Interviewer: What is the target?

Designer: The CRISPR-associated endonuclease Cas2 from Sutterella, possibly just one domain of it.

Interviewer: The target sequence is: MLIYAKYLVCYDVSSNSRRKKFSDALKDLGLVSMQGSVFYGDLKPAEVRALARKTAELLDPKEDKCFWFPCRLEVKDIQKCIGYDDWSFAEVDGHGTL

The starting design, a 70-residue minibinder, is: SLVEALREFMKIIAKSGNLEEAKKKLKEAAKKDKKAKPLLSILWEDYSQTSKEEQKEMKELYEEQLKAMQ

In silico complex, binder last:
């Protein structure tokens, strides 16, 4: 069954080293950061399985949390509706200062 | 926070037995946190427009992930 192509991936990783490795793995899957601990984008079924493998490989099961779920939302829909920092702020924070 | 709102949505969908129960719980969550209301509303609209088969699969996924999060 193929319901959705879009996913939200949320995590809470306490180690700076593990967080960097995990965020890089999410970027390699084609996901983009919406804010510091939330990534968004298209995942095929094989890529969802790869995400699950990366969480098991890179994250500490005692200290770290990660979850994901499918959705049909576009980034602009989320930013327009929720009153959190907009997408460009999150991108500038991760892009322009490093 | 966006993560907390997403987690709350997942909990409500996973724990509710039907769409009417889920909607009632989401309305109550939105009253308690007005900043989350727009997000909860758009997530509900997205979820409620899917087929019953898709809703069942999403609910099962949410249940599995809630167990993993402890």
């Amino acid at each position: 069954m193929l319901i959705y192509a879009k996913y939200l991936v949320c995590y809470d990783v306490s180690s700076n080293s593990r967080r960097k490795k995990f965020s890089d793995a999410l970027k390699d899957l084609g996901l983009v950061s919406m804010q510091g601990s939330v990534f968004y984008g298209d995942l095929k079924p094989a890529e969802v399985r790869a995400l699950a493998r990366k969480t098991a490989e890179l994250l500490d099961p005692k200290e770290d949390k990660c979850f994901w779920f499918p959705c049909r939302l576009e980034v602009k829909d989320i930013q327009k509706c929720i009153g959190y920092d907009d997408w460009s702020f999150a991108e500038v924070d991760g892009h322009g200062t490093l | 926070s966006l993560v907390e709102a997403l987690r709350e949505f997942m909990k409500i969908i996973a724990k509710s037995g039907n769409l009417e129960e889920a909607k009632k719980k989401l309305k109550e969550a939105a009253k308690k946190d007005k900043k989350a209301k727009p997000l909860l509303s758009i997530l509900w609209e997205d979820y409620s427009q899917t087929s019953k088969e898709e809703q069942k699969e999403m609910k099962e996924l949410y249940e599995e992930q809630l167990k993993a999060m402890q």

Where does it sit?

Designer: Its first and fourth helices cover a target strand bearing F67, W68 and F69, while its third meets the target's R72, L73 and C81. All structures and binding effects here are computed, not measured.

Interviewer: Does the binder gain or lose affinity with E54W+Q65L?

Designer: It is predicted to lose affinity, and has no reliable pose. Both mutations are in helix 4. E54 forms a salt bridge with target R72, and Q65 hydrogen-bonds to target W68's backbone. Neither replacement side chain can do those jobs.

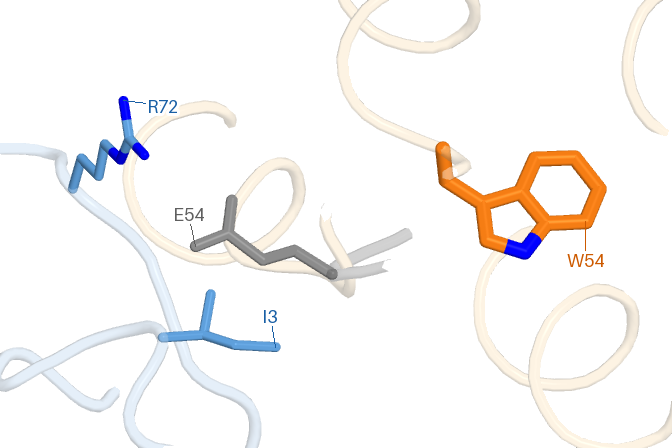
E54W overlaid on the earlier pose near target I3 and R72, with the old side chain gray, the new orange and target residues blue. Dashes in these pictures mark polar contacts in a single prediction; the text counts only contacts that most of the models share.

Interviewer: Does V3A+P38I improve recognition?

Designer: No, predicted recognition is about the same, so the incumbent stays. The pose shifts, but alanine in helix 1 still touches target C10 and F67. In helix 3, isoleucine meets target K80, where proline only grazed C81.

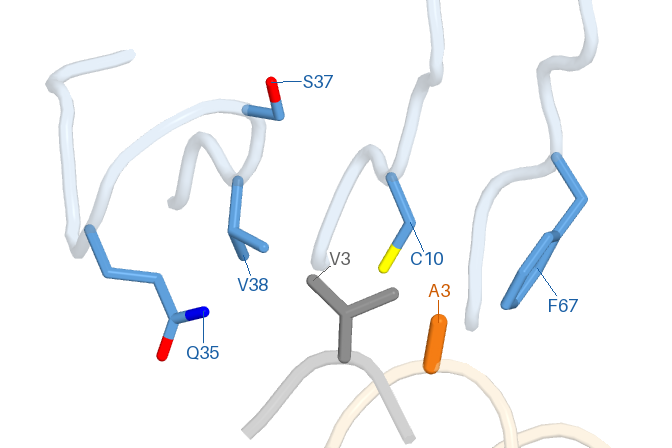
V3A beside target C10, V38 and F67.

Interviewer: Would L6F+D46L be a stronger or weaker candidate?

Designer: Far weaker, the prediction suggests, with no dependable pose. L6 in helix 1 rests on target L8 and F69, where a ring may crowd. Leucine at 46, in helix 3, cannot keep aspartate's hydrogen bond to target R72's backbone.

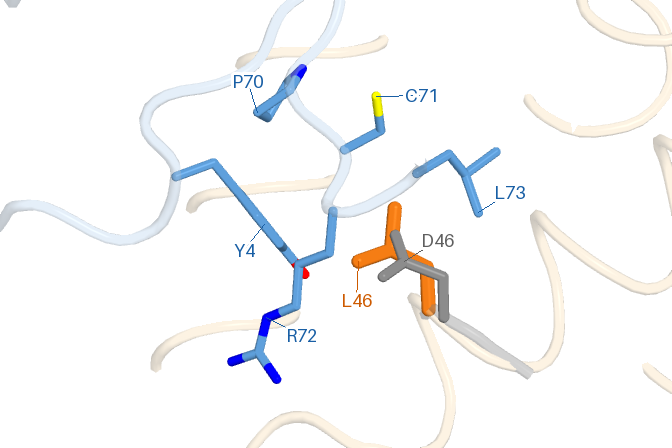
D46L overlaid on the earlier pose near target R72 and L73.

Interviewer: Is L6F+L39K a gain or a loss?

Designer: A large predicted loss, again without a credible pose. The shared L6F is suspect, though never tested alone. Lysine also puts a charge in helix 3 where leucine brushes target C81 and Y84.

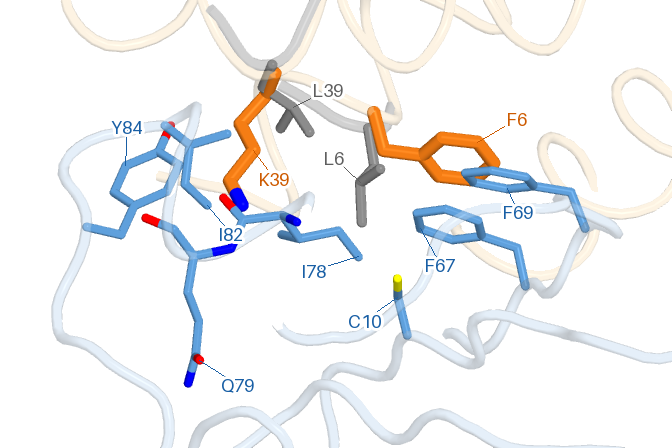
L6F+L39K overlaid on the earlier pose near target F67, F69 and Y84.

Interviewer: Is recognition better with D46E+M69W?

Designer: Yes, modelled recognition improves, making this the incumbent. Near the binder's C-terminus, M69 touches only target F67, whereas tryptophan also reaches Y11, D12, K65 and C66. The pose shifts, and E46 touches target R72 without the backbone hydrogen bond. The broad ring plausibly drives the gain, but the mutations come together.

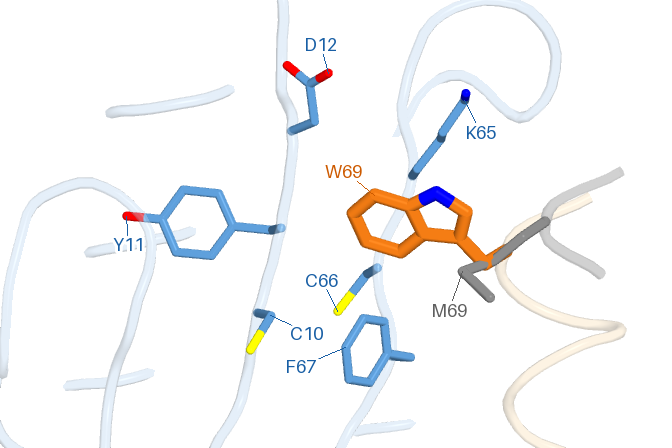
M69W among target Y11, D12, K65, C66 and F67.

Interviewer: Stronger or weaker with L2H+R7Q?

Designer: Much weaker in the model, and no pose is trustworthy. In helix 1, L2 lies against target V38 and I82, and R7 against F67. Histidine is more polar and glutamine shorter, but either could be responsible.

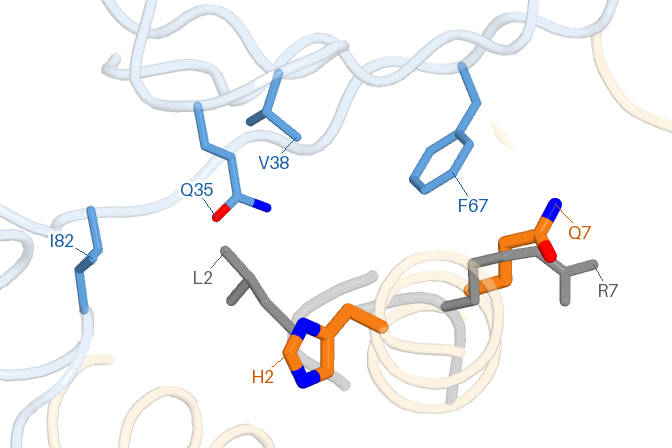
L2H+R7Q near target V38, F67 and I82.

Interviewer: Does L2I+E53D+Q65F gain or lose affinity?

Designer: Predicted affinity drops sharply, leaving the pose uncertain. Phenylalanine cannot make Q65's hydrogen bond to target W68, and isoleucine changes the shape presented to target V38 and I82. E53, in helix 4, has no stable contact to lose.

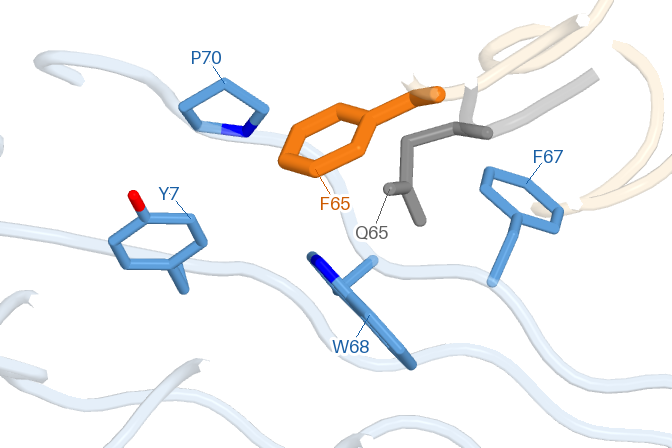
Q65F near target F67, W68 and P70.

Interviewer: Does L2G+L39Y+E54K help recognition?

Designer: No, predicted recognition is far worse, with no settled pose. Glycine removes the side chain facing target V38 and I82, tyrosine adds bulk at C81, and lysine replaces the salt bridge to R72 with likely repulsion.

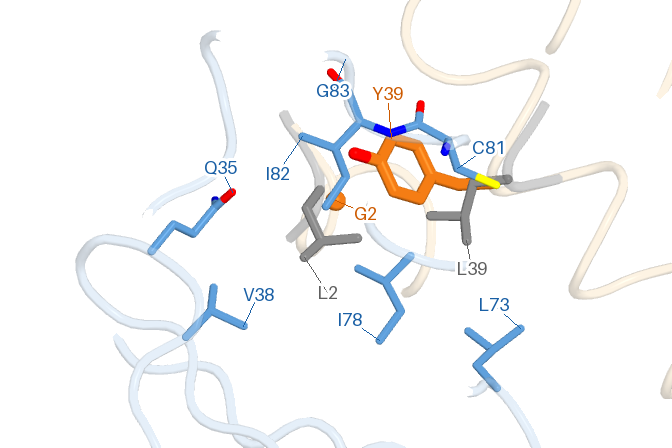
L39Y+L2G overlaid on the earlier pose near target V38, C81 and I82.

Interviewer: Would L2H+L61M+Y62F be stronger or weaker?

Designer: Far stronger, by prediction, and it becomes the incumbent. H2 keeps target V38 and I82. In helix 4, methionine settles onto target P70, which leucine only skimmed, and F62 stays on target F69 without a hydroxyl, perhaps suiting that nonpolar patch. The pose shifts, and binder E4 gains a salt bridge to target K65. So histidine can be accommodated, which casts suspicion on the earlier R7Q.

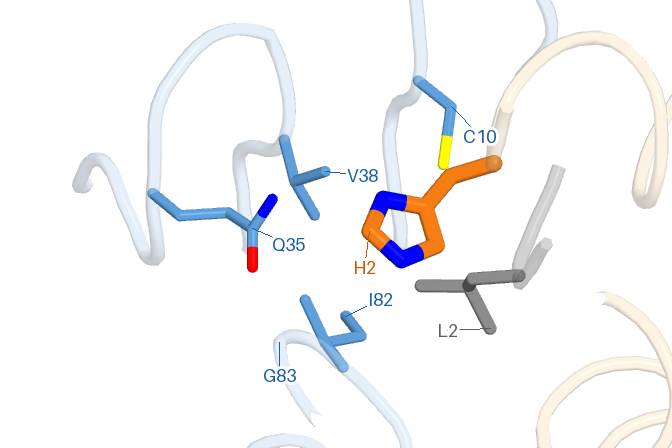
L2H beside target Q35, V38 and I82.

Interviewer: Gain or loss for L26M+E57K?

Designer: A predicted loss. Methionine in helix 2 keeps leucine's contact with target L98. E57 in helix 4 hydrogen-bonds to the backbone of target M1 and L2, while lysine finds no steady partner, which probably explains the drop.

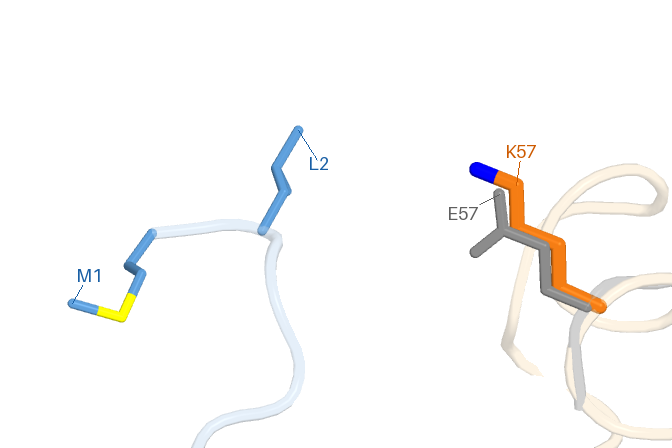
E57K near target M1 and L2.

Interviewer: Does I42W+W44Y+Q65Y improve recognition?

Designer: No, modelled recognition worsens greatly, and the pose is unreliable. In helix 3, I42 fits against target L73, D77 and C81, where tryptophan may be too large, while W44 hardly reaches target T97. Tyrosine also displaces the glutamine bonded to target W68.

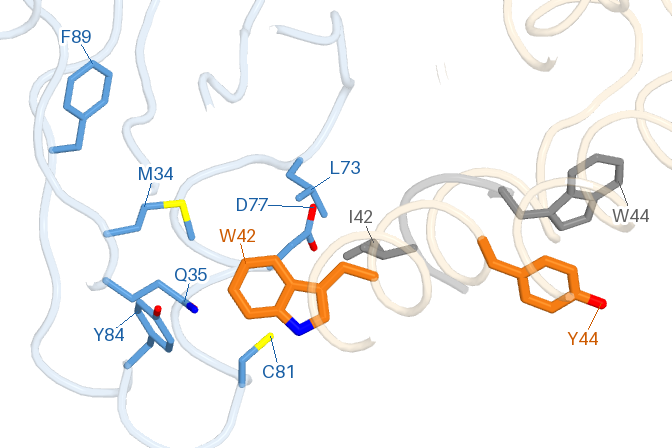
I42W+W44Y near target L73, D77, C81 and Y84.

Interviewer: Is L6M+M10N+E45D a stronger or weaker candidate?

Designer: Weaker, the model suggests. M6 adds target W68 to leucine's contacts, and D45 in helix 3 gains a hydrogen bond to target H95. But M10 in helix 1 covers target F67 and F69, whereas short, polar asparagine scarcely reaches F67. That lost packing may outweigh the additions.

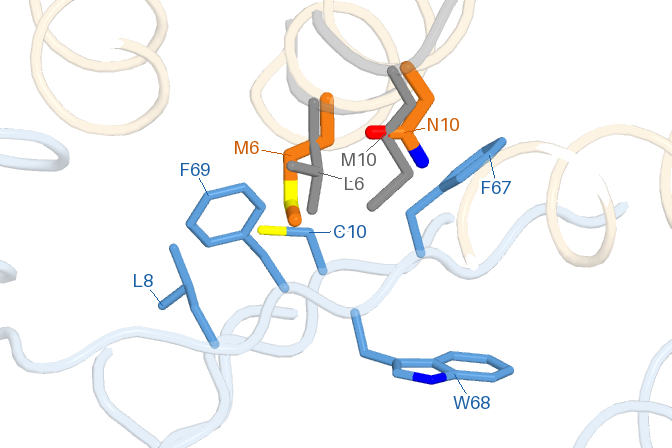
L6M+M10N near target C10, F67, W68 and F69.

Interviewer: Does F9L+L39M gain or lose affinity?

Designer: It gains predicted affinity and takes over as incumbent. Leucine in helix 1 keeps target F69, which binder I13 now also touches. M39 lies against target C81, previously just grazed, and their backbones hydrogen-bond. Binder H2 also bonds to target I82's backbone. The helices may simply seat better, though neither mutation is isolated.

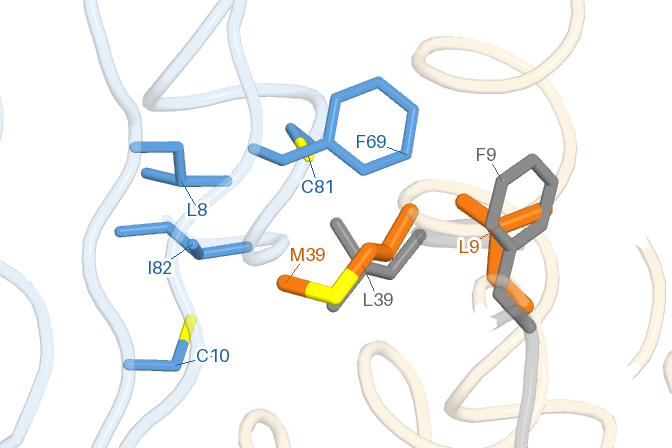
L39M+F9L near target F69, C81 and I82.

Interviewer: Is recognition better with E46F+E54V?

Designer: No, it is predicted to be much worse, with no convincing pose. By now E46 hydrogen-bonds to target R72's backbone and touches C71 and L73, and phenylalanine cannot supply that bond. Valine shortens the side chain resting on target I3.

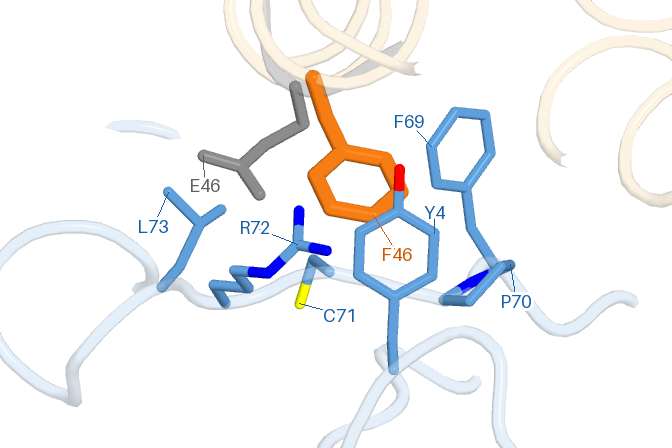
E46F overlaid on the earlier pose near target C71, R72 and L73.

Interviewer: Stronger or weaker with I42E+T50A?

Designer: Far weaker, as modelled, and the pose is in doubt. Glutamate puts a charge into I42's largely nonpolar contact with target L73, K80 and C81. That seems the likelier cause, since binder loop residue T50 only brushes target R72.

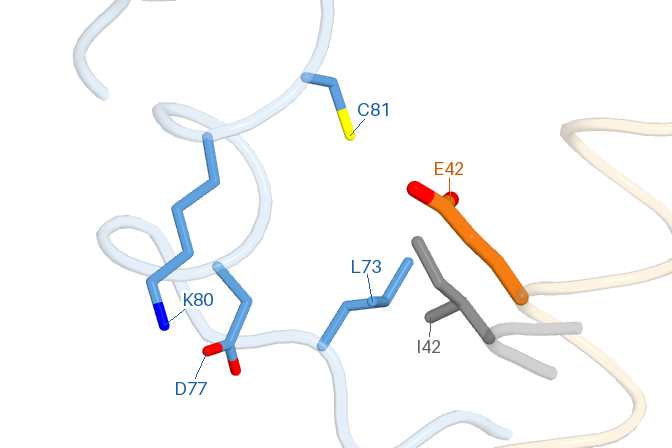
I42E near target L73, D77, K80 and C81.

Interviewer: Gain or loss for P38D+Q65H+Q70S?

Designer: A large predicted loss. D38 still touches target C81. H65 keeps target F67 and W68 but loses the hydrogen bond. The terminal Q70 bonds backbone to backbone with target P61 and touches K62, while serine holds neither. Binder H2 also loses its bond to target I82, so several anchors appear to loosen together.

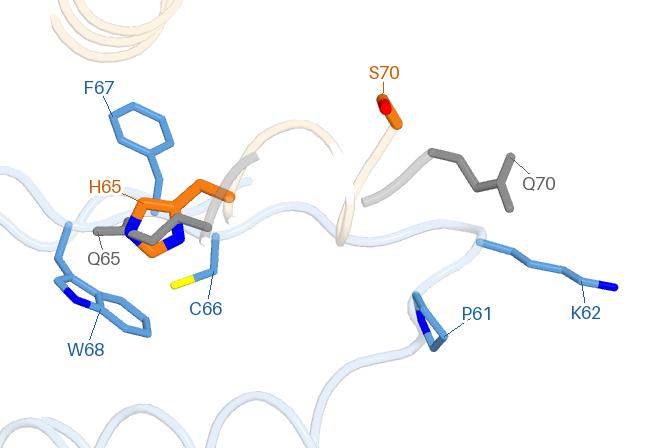
Q65H+Q70S near target P61, K62, F67 and W68.

Interviewer: Does V3Y+Q70E improve recognition?

Designer: No, computed recognition falls steeply. Tyrosine keeps valine's contacts with target C10, Y11, D12 and F67 but loses K65, and binder H2 leaves target V38 and I82, perhaps displaced by the ring. E70 lets go of target P61 and K62.

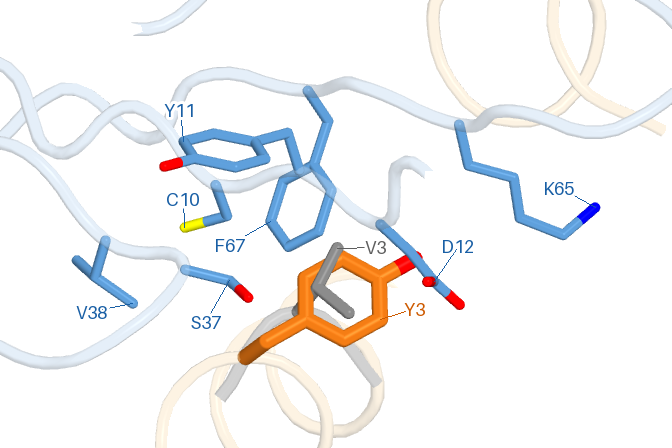
V3Y among target C10, Y11, D12, K65 and F67.

Interviewer: Which design comes out best overall?

Designer: The one carrying L2H+F9L+L39M+D46E+L61M+Y62F+M69W. It is predicted to bind far better than the start, with a confidently modelled interface.

Its sequence is: SHVEALRELMKIIAKSGNLEEAKKKLKEAAKKDKKAKPMLSILWEEYSQTSKEEQKEMKEMFEEQLKAWQ

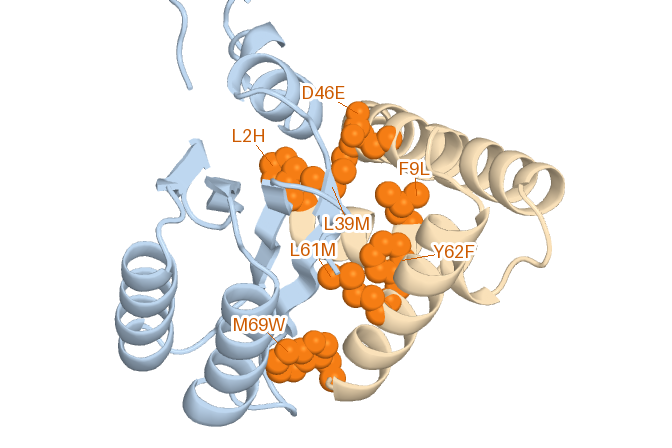
The final complex, with the target pale blue, the binder pale orange and side chains that differ from the start as orange spheres.

Interviewer: What does this target want from a binder?

Designer: The predictions favor nonpolar cover for target F67, F69 and P70, supplied by binder L6, L9, M10, M58, M61 and F62. They also favor a small side chain at binder position 3, medium hydrophobic ones at 39 and 42 against target C81, and a broad ring at 69.

Around that core, they favor polar anchors to the target's backbone: binder H2 to I82, E46 to R72, Q65 to W68 and Q70 to P61. Binder E4 adds a salt bridge with target K65.

They disfavor aromatic rings at binder positions 3, 6 and 42, charge at 39 or 42, a short polar residue at 10, lysine at 54 or 57, nonpolar residues at 46, and replacing Q65 or Q70. Every candidate combines mutations, so each single-position preference remains an inference.